The target is an NYN domain-containing protein from Rhodococcus.

Target sequence: MNACSNGVRLMDAKAPVRLLDRPAEMAPARASGERVVHLLDMENLCNAADVRGIDAALTMRRYIAVVHAAVGDHIIVAASHHNALASGLAWRSARLLPPRSGVNGADEALREVIATEDLAGRFTTIYLGSGDGIFAQDLSALAAAGMRTHVVSRSRNLSRALRLSAHDVTLLDRPLSTKDVVA

Starting minibinder sequence: MDYDFEKAVLEYLMAVEGVESGKYDEKIGRRFYKRMKRDLEKAKKLGKEKYKEDIEFLIKILEKYLK

The predicted pose of the binder on its target:
């Protein structure tokens, strides 16, 4: 039977439930005519094959801050099997797709959403959280169907094809401004 | 020399959330701010780009609560 841990240290340093339970600071709800969906590849956004819980949490907070993601946005998250828990805990209010592993598994799960869920009929705007060039034709088709298309990526991971296909690009690793952090 | 940046970043994320929620007051927040600034310089010196980015982000958040 181990002695109870130091209460001061536990109160000061330990808050895993609070980390996972704290709602992200999101921008105010969008105007009624603006409907936004985010499709997020967590391994791509974290730039890691193995996504640790802390990295997923920090990436989630940075994404929201840099993108100015708003209350009411629809958020769809893809991850491989071994990263699904960390990704889901970081995005507890989001729709976590059934995990799909293997080469391009998360990419193919997101592409299936694009192909089958009529995003252009349901949303005005898409944010794609991936830099993978496999999405270039998908974004071009969504733009042709009338959507505003945004790509969110780290600069190292952003393909040229995708950069050229999207209306807008936001880099997660860009220098932060005071407007990116909500108090 | 095996400074554990992963553990430090976790502690700092918890501290920032403590300040954001009102659990920690400004005095405690300033104490963590000083430690974060020190560790940011350490990360820069050691070329730890990932931890540098994480600590910079957390400092930016914390600064909104410190006058």
């Amino acid at each position: 039977m181990n002695a109870c841990s130091n209460g001061v240290r536990l109160m000061d340093a330990k808050a895993p439930v609070r980390l996972l339970d704290r709602p992200a600071e999101m921008a105010p709800a969008r105007a009624s005519g603006e409907r936004v969906v985010h499709l997020l590849d967590m391994e791509n956004l974290c730039n890691a094959a193995d996504v640790r819980g802390i990295d997923a949490a920090l990436t989630m907070r940075r994404y929201i801050a840099v993108v100015h993601a708003a209350v009411g946005d629809h958020i769809i998250v893809a991850a491989s099997h071994h990263n699904a828990l960390a990704s889901g805990l970081a995005w507890r209010s989001a729709r976590l797709l059934p995990p799909r592993s293997g080469v391009n598994g998360a990419d193919e799960a997101l592409r299936e959403v694009i192909a089958t869920e009529d995003l252009a009929g349901r949303f005005t705007t898409i944010y794609l959280g991936s830099g993978d060039g496999i999405f270039a034709q998908d974004l071009s088709a969504l733009a042709a169907a009338g959507m505003r298309t945004h790509v969110v990526s780290r600069s190292r991971n952003l393909s040229r094809a995708l950069r050229l296909s999207a209306h807008d690009v936001t880099l997660l690793d860009r220098p932060l401004s005071t407007k990116d952090v909500v108090a | 020399m095996d400074y554990d940046f992963e553990k430090a970043v976790l502690e700092y994320l918890m501290a920032v959330e403590g300040v954001e929620s009102g659990k920690y007051d400004e005095k405690i927040g300033r104490r963590f701010y000083k430690r974060m600034k020190r560790d940011l310089e350490k990360a820069k010196k050691l070329g730890k780009e990932k931890y540098k980015e994480d600590i910079e982000f957390l400092i930016k958040i914390l600064e909104k609560y410190l006058k």

All structures and changes in binding described here are computed predictions, not measurements.

## Candidate 1

The binder carrying p.Glu6Asp and p.Leu13Lys is predicted to engage the target far less strongly than the starting design. In binder helix 1, Glu6 originally forms a salt bridge with target Arg52, and Leu13 rests against target Leu19 and Leu58. The variant cannot be placed reliably on the target. Shortening the acid or putting a charge among the leucines could be responsible, and neither mutation is kept.

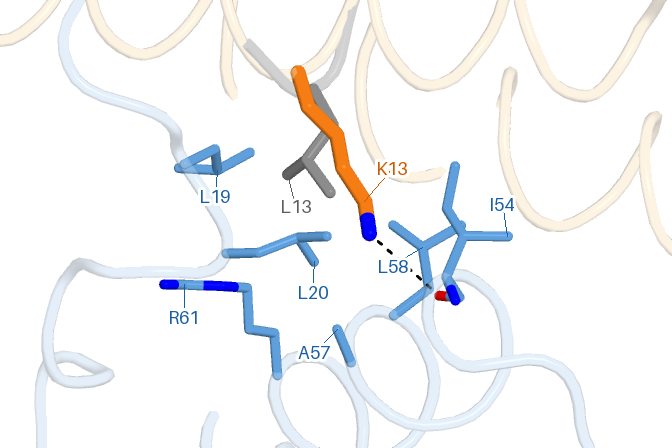
Close-up of p.Leu13Lys, with the old side chain gray, the new one orange and target residues, including Leu19, Ile54 and Leu58, blue. Throughout, dashed lines are the polar contacts of just the one model drawn; the discussion ignores those that don't recur across predictions.

## Candidate 2

Together, p.Glu20Arg and p.Lys23Arg greatly weaken predicted affinity. Binder Glu20, in helix 1, pairs with target Arg22 and Arg61, while the binder's loop residue Lys23 lies near the like-charged target Arg18. No dependable binding mode emerges for the variant. Reversing a charge beside arginines plausibly turns attraction into repulsion, although the mutations are not tested separately. Both are discarded.

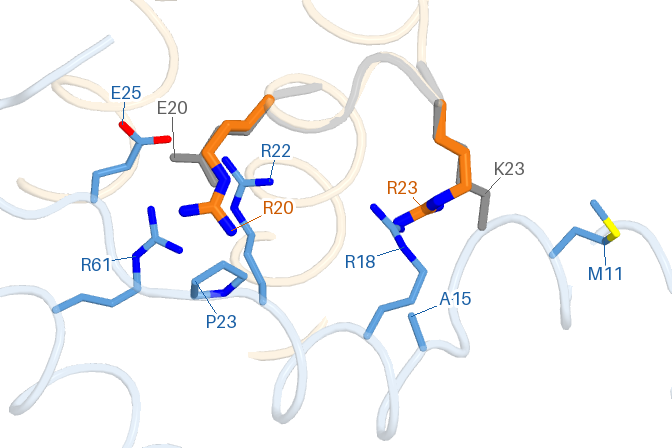
The p.Glu20Arg and p.Lys23Arg variant overlaid on the earlier pose, with target Arg18, Arg22 and Arg61.

## Candidate 3

For the p.Val19Leu variant, binding is expected to deteriorate sharply. Val19, in binder helix 1, has no persistent contact with the target, and the variant's placement is uncertain, so the contacts do not explain the loss. The starting sequence remains the working design.

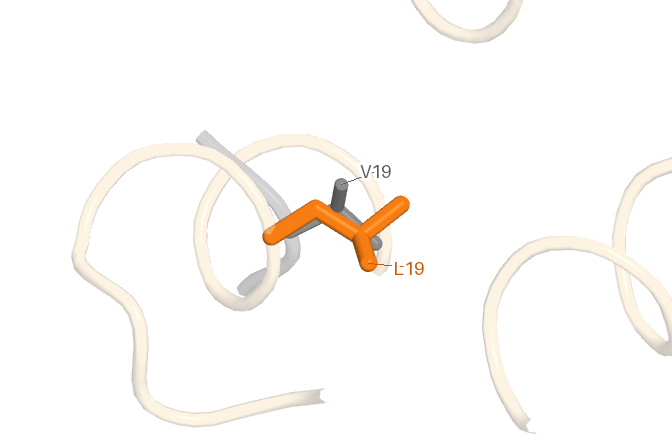
The p.Val19Leu variant overlaid on the earlier pose, with no target residue near enough to draw.

## Candidate 4

When p.Val9Tyr and p.Asp54Thr are introduced, modelled binding declines steeply. Val9, in binder helix 1, only grazes target Ile54 and Leu58. Asp54, in binder helix 3, lies against target Leu58 and near the like-charged target Asp55. The variant has no reliable docked arrangement. Threonine might relieve the repulsion while the bulky tyrosine crowds the interface, but either mutation could be harmful, and neither is retained.

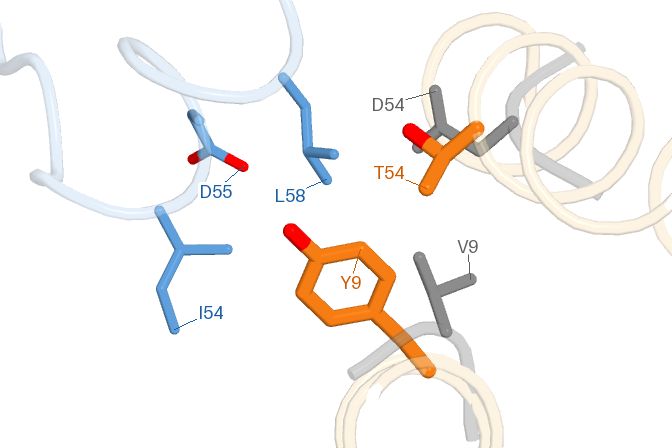
Close-up of p.Val9Tyr and p.Asp54Thr with target Ile54, Asp55 and Leu58.

## Candidate 5

With p.Tyr24Ala, the complex is predicted to form more readily. The mutation removes an aromatic ring from a binder loop. Neither tyrosine nor alanine touches the target consistently, so direct contacts do not account for the gain. Ala24 enters the working design.

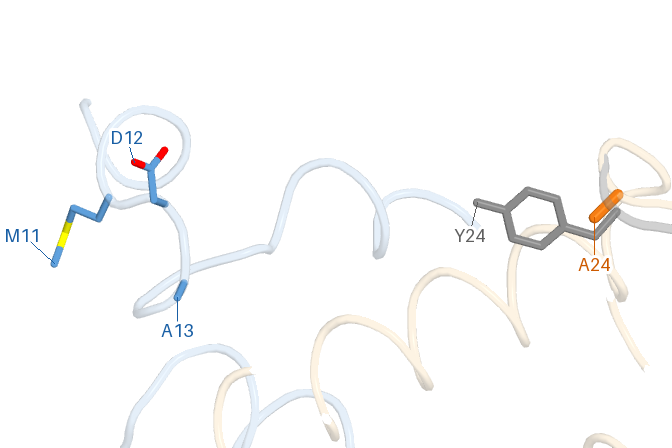
Close-up of p.Tyr24Ala with target Met11, Asp12 and Ala13.

## Candidate 6

The p.Tyr65Phe variant is computed to engage the target less strongly than the working design. Tyr65, in binder helix 3, has no stable target partner, while Phe65 just brushes target Ala183 and the binder shifts position. These contacts leave unclear why losing the hydroxyl matters. Tyr65 stays.

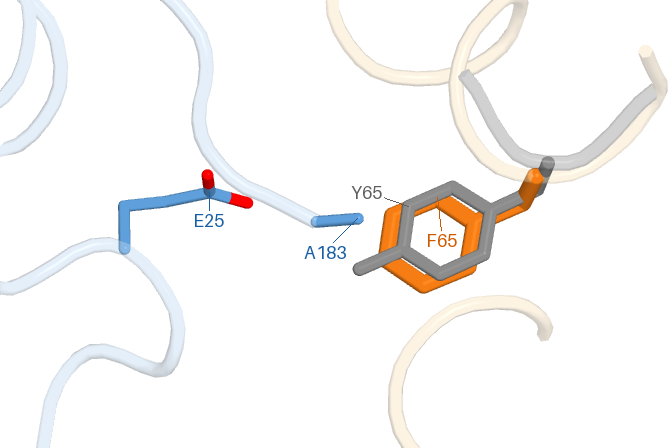
Close-up of p.Tyr65Phe with target Glu25 and Ala183.

## Candidate 7

The p.Lys60Leu mutation improves predicted affinity. Lys60, in binder helix 3, touches only target Leu176, whereas leucine also lies against target Ser177 and Thr178. A branched nonpolar side chain appears to fit this stretch better than a flexible, charged one. Elsewhere, binder Tyr65 gains a hydrogen bond to target Glu25, and the backbone of binder Glu53 loses one to target Arg62. Leu60 is carried forward.

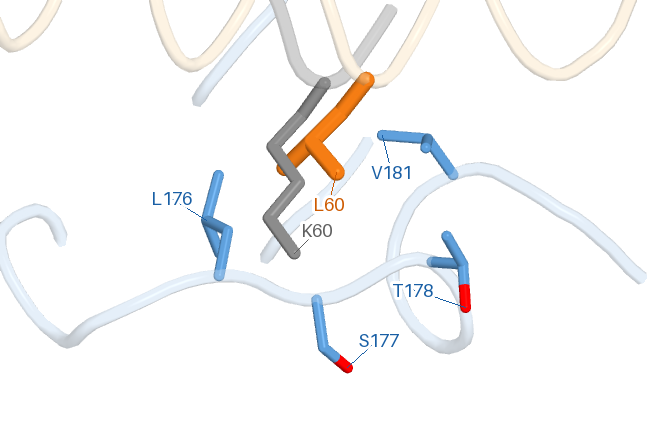
Close-up of p.Lys60Leu with target Leu176, Ser177, Thr178 and Val181.

## Candidate 8

For the variant combining p.Val19Leu and p.Ile28Val, binding is expected to improve. Neither position, in binder helices 1 and 2 respectively, has a lasting target contact before or after. However, binder Leu13 now meets target Arg61, and binder Glu17 rests against target Leu19 and hydrogen-bonds to the backbone of target Leu20. The bond between binder Tyr65 and target Glu25 disappears.

Repacking within the binder may adjust how helix 1 meets the target. Although p.Val19Leu alone fares badly in candidate 3, the background now includes Ala24 and Leu60, so p.Ile28Val cannot be given the credit. Both mutations join the working design.

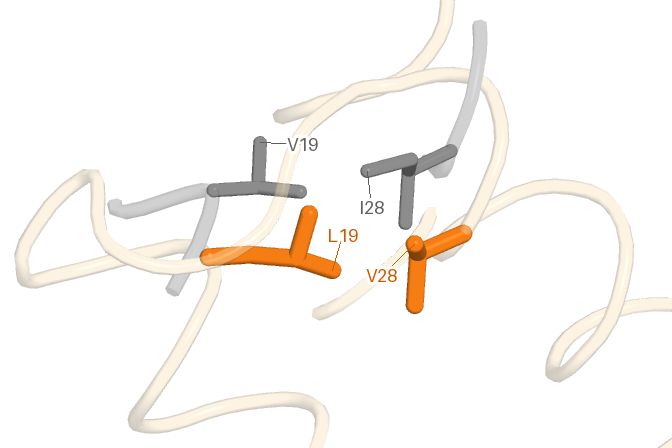
Close-up of p.Ile28Val and p.Val19Leu, with no target residue within drawing range.

## Candidate 9

With p.Met1Thr, the modelled complex forms far less readily. Met1, at the binder's N terminus, makes no sustained target contact, and the variant lacks a trustworthy bound position. The contacts offer no explanation, and Met1 is retained.

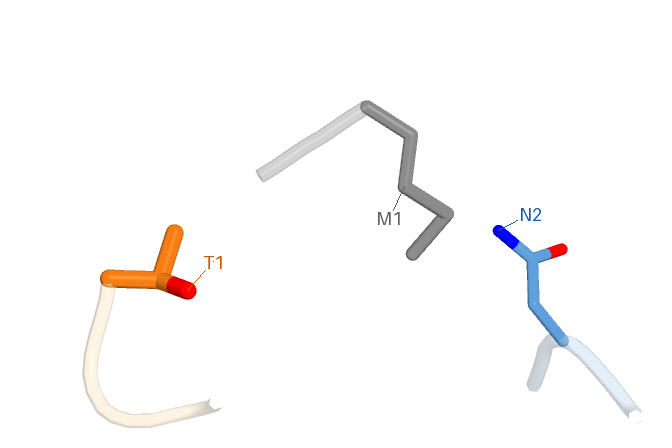
The p.Met1Thr variant overlaid on the earlier pose, with target Asn2.

## Candidate 10

The binder with p.Phe57Tyr and p.Glu63His is predicted to engage the target less strongly than the working design. Phe57, in binder helix 3, nestles among target Arg61, Arg62, Ala65 and Leu176. Tyrosine adds a hydrogen bond to Arg61 but loses Arg62 and Ala65, and binder Glu17 loses its bond to the target Leu20 backbone. Binder position 63 has no regular target contact in either form. Poorer packing at position 57 is thus a plausible but unproven cause, and both mutations are dropped.

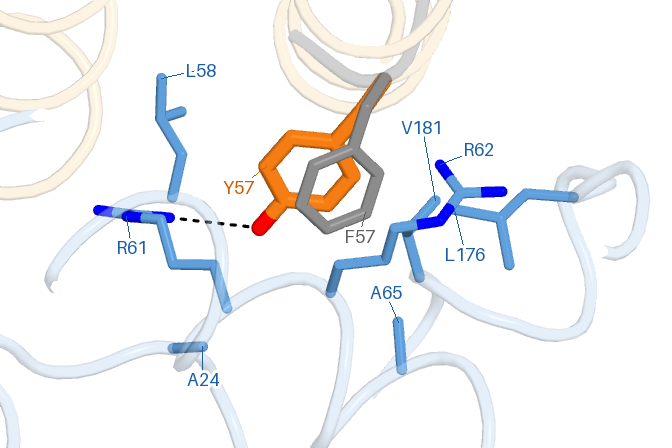
Close-up of p.Phe57Tyr with target Arg61, Arg62, Ala65 and Leu176.

## Candidate 11

When p.Ile61Trp is introduced into the working design, computed binding declines sharply. Ile61, in binder helix 3, sits against target Val181, whereas tryptophan meets target Arg61 and the binder moves. Binder Leu13 loses target Arg61, binder Glu17 loses target Leu20, and binder Glu20 approaches the like-charged target Glu25. The large indole seems to fit only by displacing helix 1 from its partners, and Ile61 is kept.

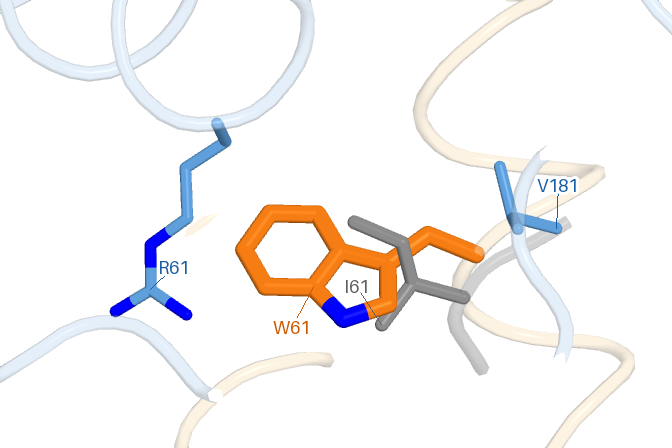
Close-up of p.Ile61Trp with target Arg61 and Val181.

## Candidate 12

The p.Leu60Thr mutation weakens predicted affinity. In the working design, binder Leu60 spans target Leu176, Ser177, Thr178 and Val181. Threonine keeps only Ser177 and Thr178, and the hydrogen bond from binder Glu17 to target Leu20 is lost. The shorter, more polar side chain probably cannot cover the nonpolar partners, so Leu60 remains.

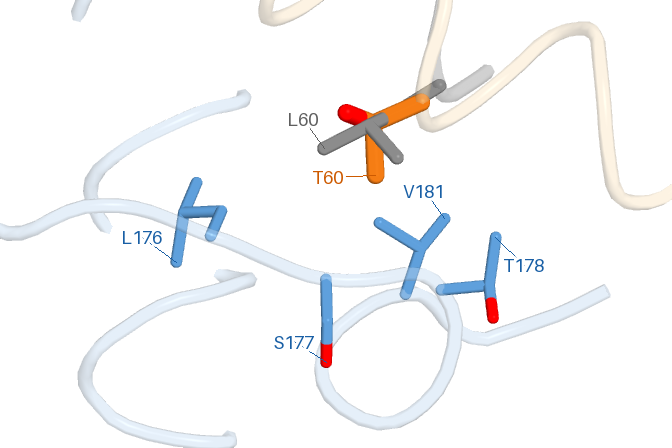
Close-up of p.Leu60Thr with target Leu176, Ser177, Thr178 and Val181.

## Candidate 13

For the p.Leu13Lys variant, binding is expected to deteriorate greatly. Binder Leu13 lies against target Leu19 and Arg61, whereas lysine touches target Ile54 in a shifted complex. Binder Glu17 loses both its salt bridge to target Arg61 and its bond to the target Leu20 backbone. A positive charge likely suits neither the nonpolar surface nor the neighboring arginine, which may also contribute to the result for candidate 1. The mutation is rejected.

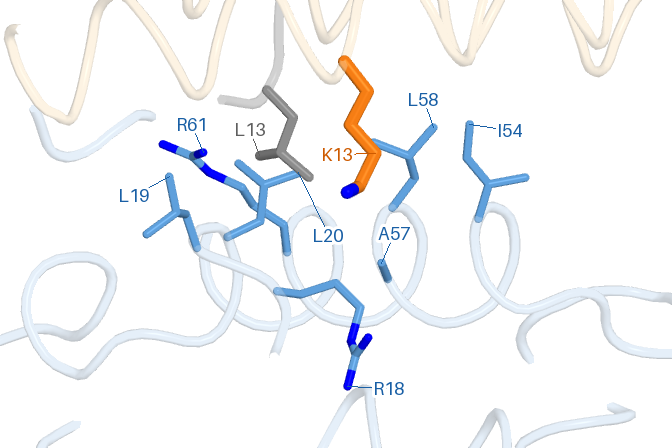
Close-up of p.Leu13Lys with target Leu19, Leu20, Ile54 and Arg61.

## Candidate 14

With p.Lys50Leu, the complex is predicted to form much less readily. Lys50, in binder helix 3, forms a salt bridge with target Asp55, while leucine finds no steady partner. Binder Glu17 also loses its packing against target Leu19 and its bond to target Leu20, and binder Glu53 no longer rests against target Arg62. Unlike at position 60, replacing lysine here apparently sacrifices a useful charge pair for nothing in return. Lys50 stays.

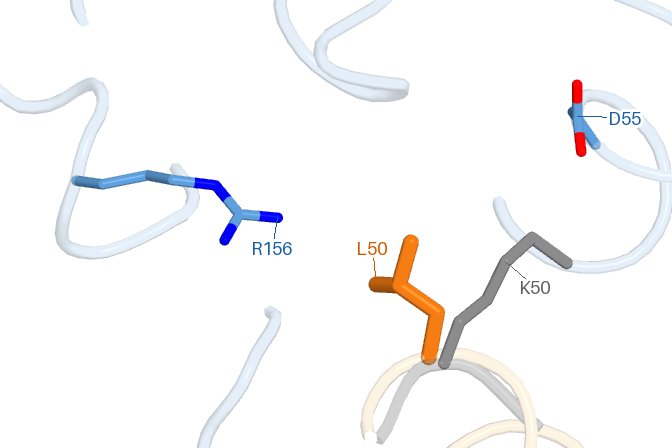
Close-up of p.Lys50Leu with target Asp55 and Arg156.

## Candidate 15

The p.Glu20Trp variant is modelled as engaging the target far less strongly than the working design. Binder Glu20 forms a salt bridge with target Arg61. Tryptophan instead lies against target Arg22 and Glu25 and hydrogen-bonds to the latter, while binder Leu13 loses target Arg61 and binder Glu17 loses its bond to target Leu20. The new contacts seem not to compensate, consistent with the preference for an acid suggested by candidate 2. Glu20 is retained.

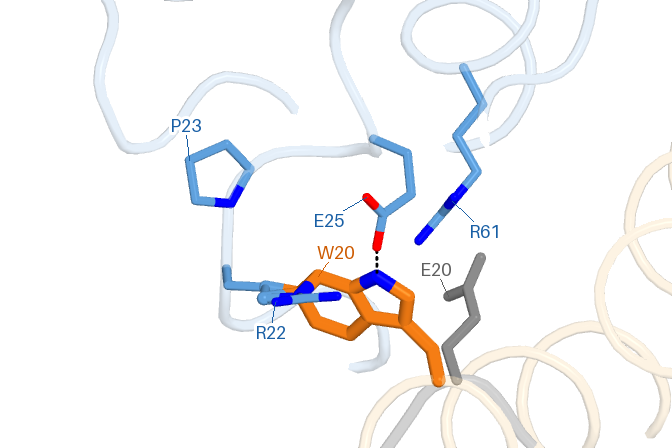
Close-up of p.Glu20Trp with target Arg22, Glu25 and Arg61.

## Final design and target preferences

The best design overall is candidate 8, which carries p.Val19Leu, p.Tyr24Ala, p.Ile28Val and p.Lys60Leu and is predicted to bind far better than the starting design.

Final sequence: MDYDFEKAVLEYLMAVEGLESGKADEKVGRRFYKRMKRDLEKAKKLGKEKYKEDIEFLILILEKYLK

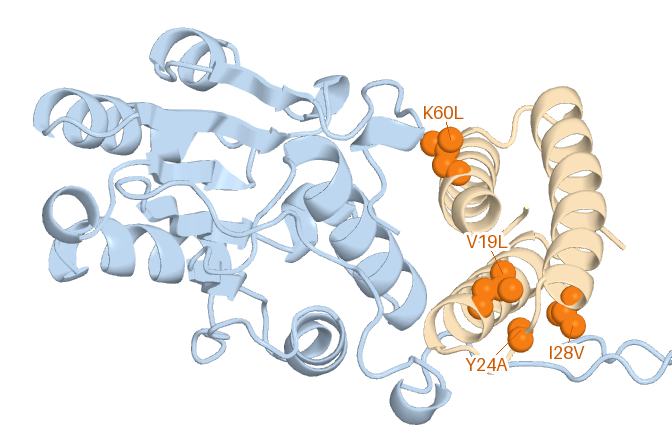
The whole final complex, with the target pale blue, the binder pale orange and side chains that differ from the start as orange spheres.

The predictions favor nonpolar packing from binder helices 1 and 3, flanked by complementary charges. In helix 1, Val9 and Leu10 cover target Ile54, and Leu13 meets target Leu19 and Arg61. In helix 3, Phe57 fits among target Arg61, Arg62, Ala65 and Leu176, Leu58 meets the target's own Leu58, and Leu60 and Ile61 engage the target's C-terminal stretch. Leucine is preferred to lysine or threonine at position 60.

The favored charges are binder glutamates at positions 17 and 20 for target Arg61, at 6 for target Arg52, and at 53 for target Arg62 and Arg154, together with binder Lys50 for target Asp55. Of these, only positions 20 and 50 are tested by single mutations.

The predictions argue against removing those charge pairs, placing lysine at binder position 13 or enlarging position 61 to tryptophan, and a new hydrogen bond need not repay lost packing or a lost salt bridge. Binder positions without steady target contacts, such as 1, 19 and 24, can also move predicted binding in either direction, so mutations there are best judged in the sequence that will carry them.